The target is a KTSC domain-containing protein from Comamonadaceae: MHYDKSLHRDHVKSEAVRSIGYDEREWVLQVRFNNGKLYNYFRVPPHEFHALRGAESIGAYLNREIKPYYEYEEAETEASGG

The starting binder is a nanobody: DVQLVESGGGLVQPGGSLRLSCAYSGSISGRPIMDWYRQAPGKERELVAGIVRGSTNYADSTNYADSVKGRFTISRDSAKNTVYLQMNSLKPEDTAVYYCNAQVVLRGKLQQYWGQGTQVTVSS

Co-folded model of the target and the binder:
């Protein structure tokens, strides 16, 4: 899977995650990590994004409920414009 | 290792109904993404329906090929590790081998597992 849009992302309180954004049309979750890396997670339904956003630990939720179940790919690091 | 076992196929009249089952076992745990595919003679295998995991507060999300929307329903019984395809208002065009597919993600890449398939024949 490939996704080349830069989404609006909201900052979150997390040791690992800086911001998260979601494309409801394409079902793509986009995550900026505190190390600067950007990842796209594919085929993520809206309710899963809402669960992630409301989780007590966004980083733990991502590792337990997202990474094992959804295909993902590192996005290009140039977020603006692209 | 992952094992998928389909059942419930058979011969049915147009307008009839069948319920397919897919039991999954092995190294799959939790609520995996599961799809039903079908392949008619001389055609490519096509996606029929998919079920994407739910949570405590949300039902599973489902998607369907346009040709089956409104007639087929995919569902999951997680206690039995089983996915179902309820097929109503069957047409001769639905005749195919139906395959269950499970998806496991390793290092960001999908690994897919397939059942052996079950034949559905809708006779006119």
């Amino acid at each position: 899977m490939h996704y080349d849009k830069s989404l609006h992302r909201d900052h979150v309180k997390s040791e690992a995650v800086r911001s998260i954004g979601y494309d409801e049309r394409e079902w793509v979750l986009q995550v900026r990590f505190n190390n600067g890396k950007l990842y796209n997670y594919f085929r993520v339904p809206p309710h899963e994004f809402h669960a992630l956003r409301g989780a007590e630990s966004i980083g733990a939720y991502l590792n337990r409920e997202i990474k094992p179940y959804y295909e993902y790919e590192e996005a290009e690091t140039e977020a603006s414009g692209g | 290792d992952v094992q998928l076992v389909e059942s419930g196929g058979g011969l049915v009249q147009p307008g009839g109904s069948l319920r397919l089952s897919c039991a999954y076992s092995g190294s799959i745990s939790g609520r995996p993404i599961m799809d039903w595919y079908r392949q008619a003679p001389g055609k490519e295998r096509e996606l029929v329906a998919g079920i994407v995991r739910g949570s405590t507060n949300y039902a599973d999300s489902t998607n369907y090929a346009d040709s089956v929307k409104g007639r087929f329903t995919i569902s999951r019984d997680s206690a039995k590790n089983t996915v179902y395809l309820q097929m109503n208002s069957l047409k001769p065009e639905d005749t195919a081998v139906y395959y269950c597919n499970a998806q496991v993600v390793l290092r960001g890449k999908l690994q897919q597992y397939w059942g052996q398939g079950t034949q559905v024949t809708v006779s006119s």

Residues are numbered sequentially along each chain, not by an antibody scheme. All structures and binding outcomes here are computed, not measured.

The target site offers positively charged R43, a patch formed by W27, P45 and H47, the acidic helix residues E48 and E65, and a tyrosine-rich stretch from Y69 to Y72. Initially, binder D35 pairs with target R43, binder V52 and S61 cover the patch, binder R53 meets the two acids, and CDR3 lies along the stretch. Each step modifies the incumbent, the best design so far.

Problem: Rank D35->N with R107->Y against the starting design: which binds more strongly?

Solution: The starting design, by prediction. In CDR1, neutral asparagine cannot keep the salt bridge to target R43, while R107 in CDR3 only grazes target Y72 beforehand. The variant has no reliable pose, and the swaps' effects cannot be separated.

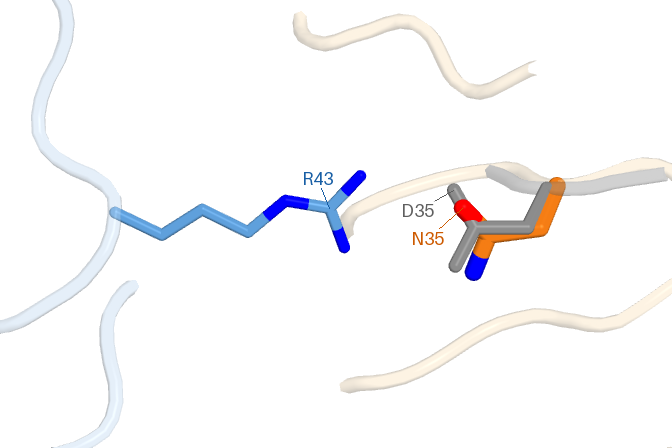
D35->N by target R43, overlaid on the earlier pose, with the old side chain gray, the new orange and the target blue. Here and below, any dashes link polar atoms that lie close in one sampled model; some don't hold up in repeat predictions, and the text doesn't count them.

Problem: How would L110->A change the interaction with the target?

Solution: It is predicted to strengthen it, and becomes the incumbent. This CDR3 position still rests against target E71, and binder N63 gains contact with target W27. The smaller side chain may let the binder settle more comfortably.

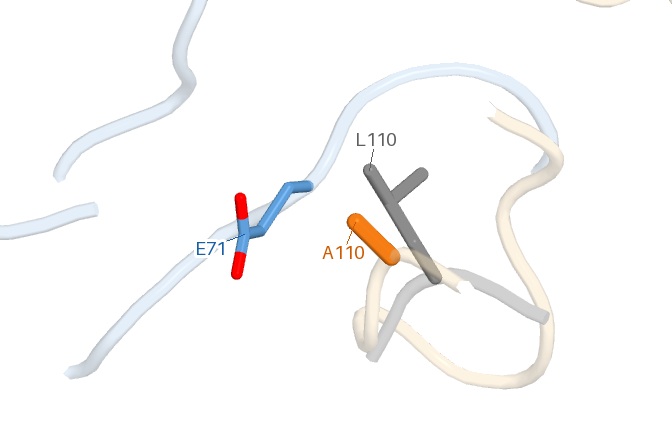
L110->A beside target E71.

Problem: Could I33->V with D35->Y boost affinity?

Solution: No, predicted binding falls sharply. Both incumbent CDR1 residues engage target R43, one through packing and the other through charge. The swaps shorten the first and replace the second with a neutral ring, and no dependable pose emerges.

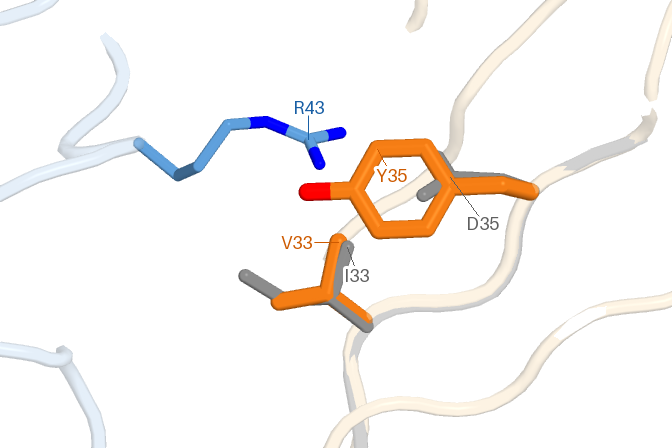
I33->V and D35->Y by target R43, overlaid on the earlier pose.

Problem: Does R107->G reduce binding?

Solution: No, predicted binding holds about level, and the incumbent stays. Arginine and glycine alike only brush target Y72, suggesting that this side chain contributes little.

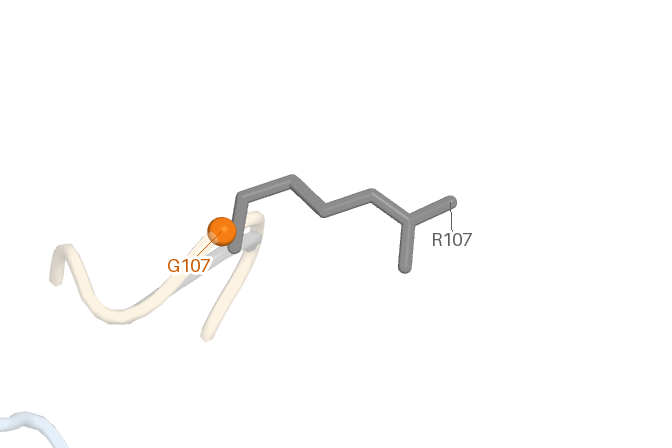
R107->G, with no target residue close enough to draw.

Problem: Is the G50->W, A110->H variant a stronger or weaker binder than the incumbent?

Solution: Much weaker in the model, with no trustworthy pose. Binder G50 in CDR2 skims target R43, and binder A110 lies against target E71. Rings at either small position could crowd the interface.

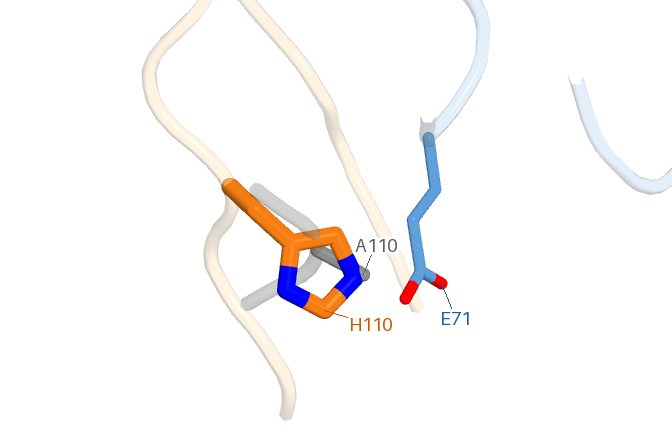
A110->H beside target E71.

Problem: Rank D35->Y alone against the incumbent: which binds more strongly?

Solution: The incumbent, by a wide predicted margin. Tyrosine adds bulk and removes the charge that pairs with target R43, and the binder cannot be placed reliably. This swap suffices for a large loss without I33->V.

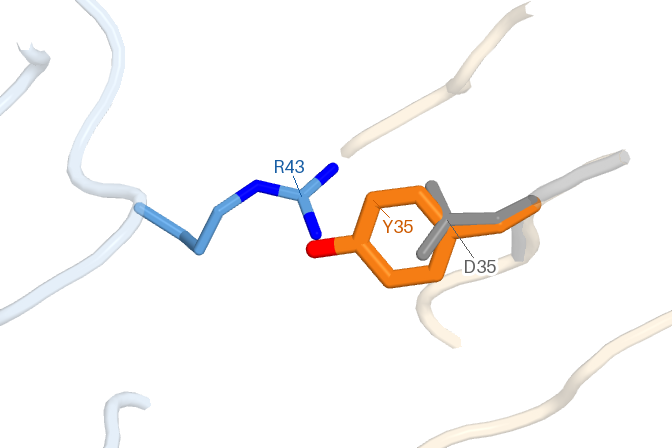
D35->Y by target R43, overlaid on the earlier pose.

Problem: How would D35->N alone change the interaction?

Solution: It is expected to weaken it. The salt bridge to target R43 becomes a hydrogen bond. Since asparagine is nearly the same size as aspartate, the negative charge itself appears to matter.

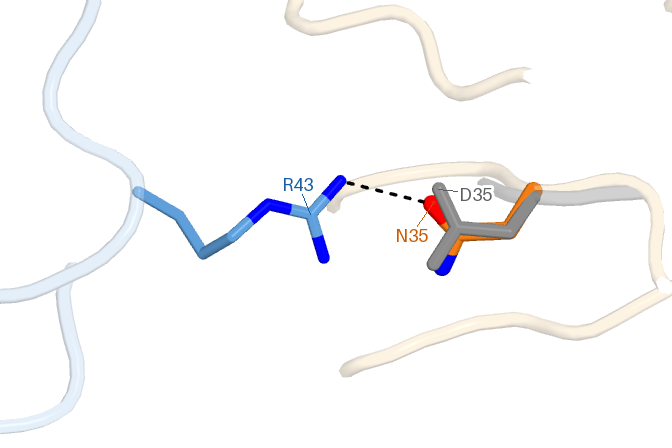
D35->N beside target R43.

Problem: Could R31->G with V105->K boost affinity?

Solution: No, modelled binding drops. In CDR1, position 31 gives up a salt bridge to target E65 and packing against target Y69. In CDR3, lysine pairs with target E48 and E65, but of valine's contacts with target Y69, Y70 and E71 it keeps only the first. The pose shifts, and binder G108 loses its backbone hydrogen bond to target Y72. The new salt bridges apparently do not repay these losses.

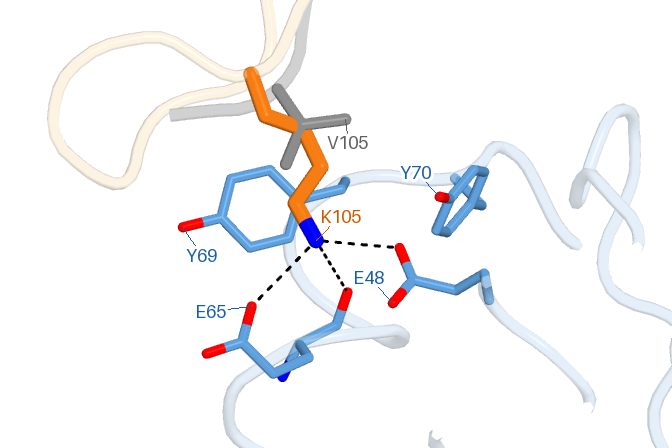
V105->K with target E48, E65, Y69 and Y70, the old binder overlaid on the new pose.

Problem: Does R31->L with I33->Y reduce binding?

Solution: Yes, by prediction. The new tyrosine keeps contact with target R43, reaches target Y70, and hydrogen-bonds to the target backbone at F42 and R43. Leucine, however, loses arginine's hold on target E65 and Y69. That loss may outweigh the gains, though neither swap is tested alone.

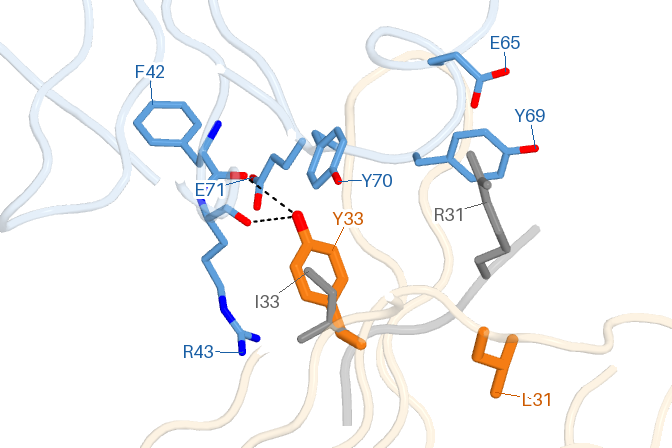
R31->L and I33->Y with target F42, R43, E65 and Y69 to E71.

Problem: Is the V105->A, G108->N variant stronger or weaker than the incumbent?

Solution: Far weaker as computed, with no convincing pose. Alanine offers less surface than valine to target Y69, Y70 and E71. Asparagine allows fewer backbone shapes than glycine and might disturb CDR3's backbone bond to target Y72. Either could be responsible.

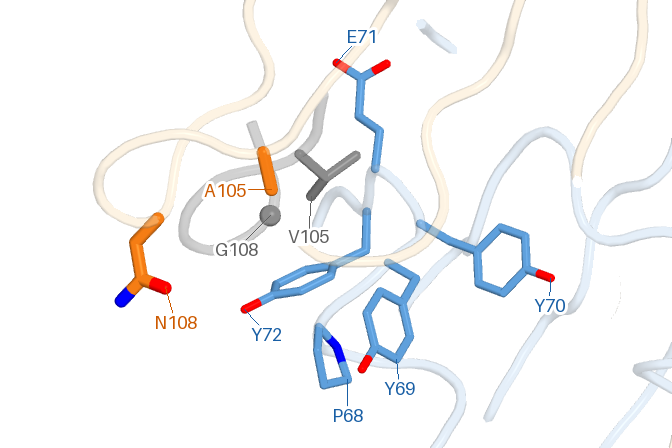
V105->A and G108->N along target P68 to Y72, overlaid on the earlier pose.

Problem: Rank R31->S with A110->L against the incumbent: which binds more strongly?

Solution: The incumbent is predicted to be much stronger, and the variant's placement is uncertain. Serine lacks the charge and reach that link arginine to target E65, while leucine undoes the earlier favorable swap beside target E71. Both may contribute.

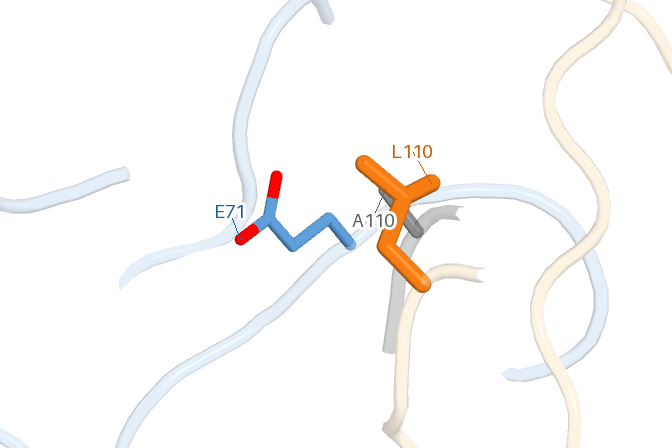
A110->L beside target E71.

Problem: How would T56->P with Q103->S change the interaction?

Solution: The model says they would strengthen it, so both are carried forward. Proline in CDR2 just brushes target E65, where threonine has no steady contact, and serine in CDR3 drops faint contacts with target R43 and E71. The gains lie elsewhere: binder V52 meets target W27, and binder S55 and S61 hydrogen-bond to target E48 and H47, respectively. Proline may stiffen CDR2 helpfully, but the credit belongs to the pair.

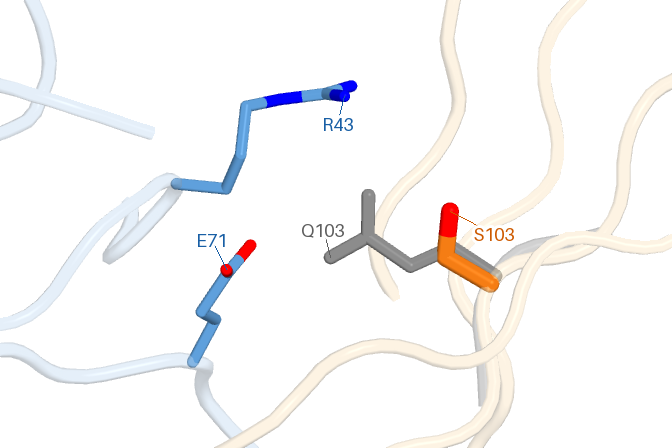
Q103->S near target R43 and E71.

Problem: Could V52->K with S55->R boost affinity?

Solution: No, a large loss is predicted. In the incumbent's CDR2, valine packs against target W27 and P45, and serine hydrogen-bonds to target E48, Y61 and E65. The variant docks differently, its lysine pairing with target E48 and E65 and its arginine lying near target R64. Lost packing and repulsion between the arginines are plausible costs.

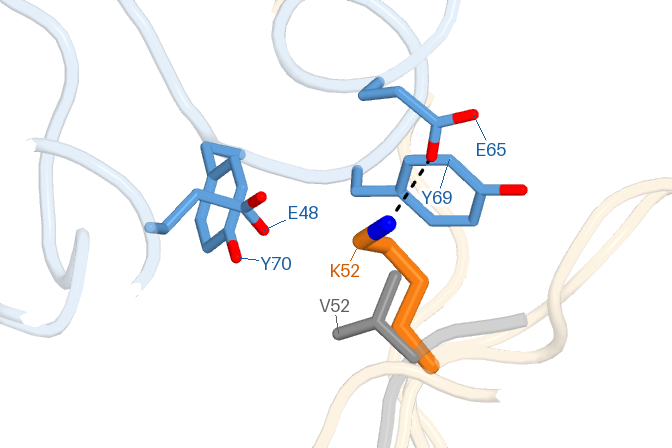
V52->K with target E48, E65, Y69 and Y70, the old binder overlaid on the new pose.

Problem: Does G30->S with P32->A reduce binding?

Solution: No, predicted binding increases, and this variant becomes the incumbent. Glycine's glancing contact with target Y69 disappears, and neither new CDR1 residue touches the target steadily. The contacts do not explain the gain.

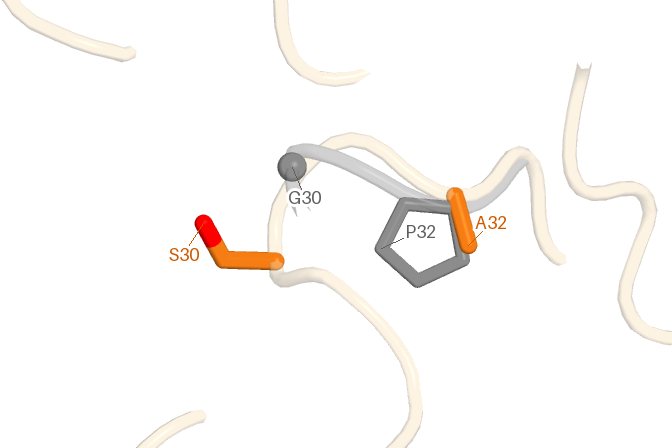
G30->S and P32->A, the old binder overlaid on the new pose, with no target residue near enough to draw.

Problem: Is the P56->R, V105->L variant stronger or weaker than the incumbent?

Solution: Much weaker, by prediction. Arginine loses proline's light contacts with target A51 and Y61, while leucine covers target P68 to E71 just as valine does. Framework residue N63 loses its hydrogen bond to target R43. A looser CDR2 or extra bulk in CDR3 might alter the fit.

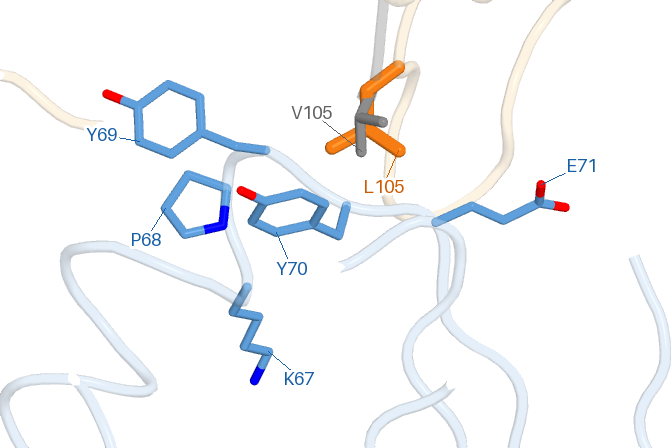
V105->L against target K67 to E71.

Problem: Rank D35->W with S55->R against the incumbent: which binds more strongly?

Solution: The incumbent, by a large computed margin. Tryptophan packs against target W27 and R43 but cannot form the salt bridge. Arginine keeps a hydrogen bond to target Y61 but loses serine's contacts with target E48 and E65. Binder N63 also loses its bond to target R43. Added packing seems a poor substitute for these polar links.

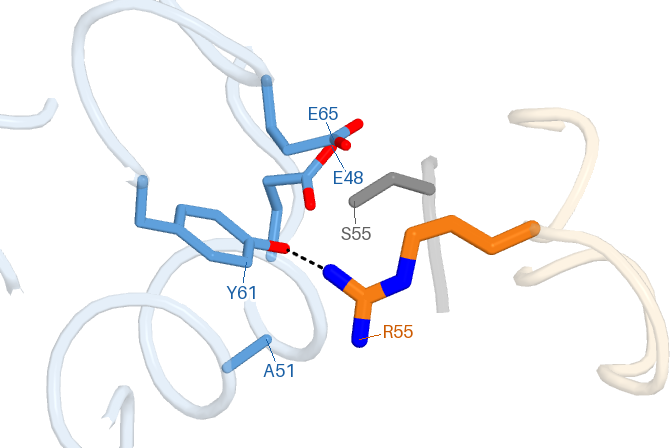
S55->R among target E48, A51, Y61 and E65.

Problem: How would V105->R change the interaction?

Solution: It is predicted to weaken it greatly. Arginine still lies along target P68 to Y70 and adds a salt bridge to target E71, yet binder G108 loses its backbone bond to target Y72. The long side chain may push CDR3 out of alignment.

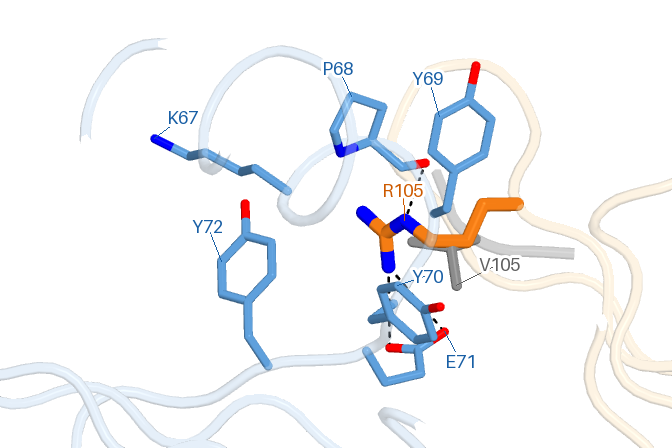
V105->R against target K67 to Y72.

Problem: Does M34->V reduce binding?

Solution: Yes, in the model. Neither side chain at this CDR1 position contacts the target steadily, but binder N63 loses its hydrogen bond to target R43. The effect is presumably indirect, perhaps through the positioning of binder neighbors I33 and D35.

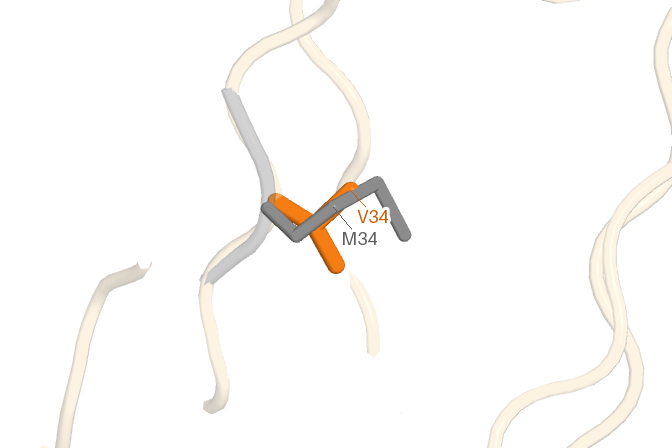
M34->V, with no target residue close enough to draw.

The best design carries G30->S, P32->A, T56->P, Q103->S and L110->A. It is predicted to bind far better than the start, with moderate confidence in the modelled interface.

Its sequence is: DVQLVESGGGLVQPGGSLRLSCAYSGSISSRAIMDWYRQAPGKERELVAGIVRGSPNYADSTNYADSVKGRFTISRDSAKNTVYLQMNSLKPEDTAVYYCNASVVLRGKAQQYWGQGTQVTVSS

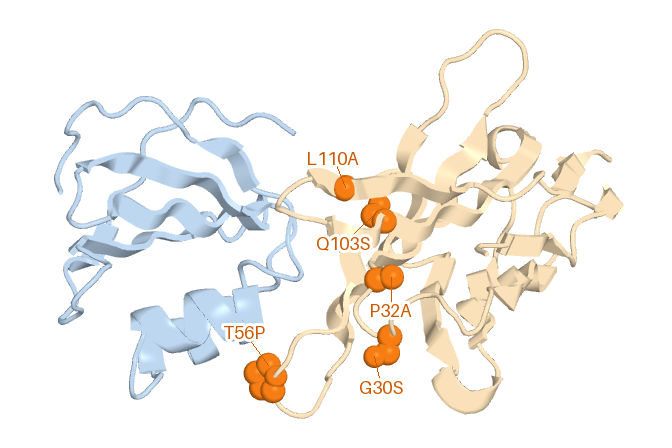
The final complex, with the target pale blue, the binder pale orange and the changed side chains as orange spheres.

The predictions favor a negative charge at binder position 35 facing target R43, supported by binder I33 and N63. They also favor keeping binder R31, which in the best design pairs with target E48 and E65, although it is only ever replaced alongside another swap. Binder V52 and S61 cover target W27 and P45, and the small, polar binder S55 bonds to target E48 and Y61. In CDR3, the preferred arrangement is compact V105 against target P68 to E71, G108 bonded to the backbone of target Y72, and a small alanine at 110.

The predictions disfavor neutralizing binder D35, replacing binder M34 with valine, and variants with long, positive side chains at 52, 55 or 105. Despite the site's several acids, each variant that gains such a salt bridge while giving up existing contacts is predicted to bind more weakly.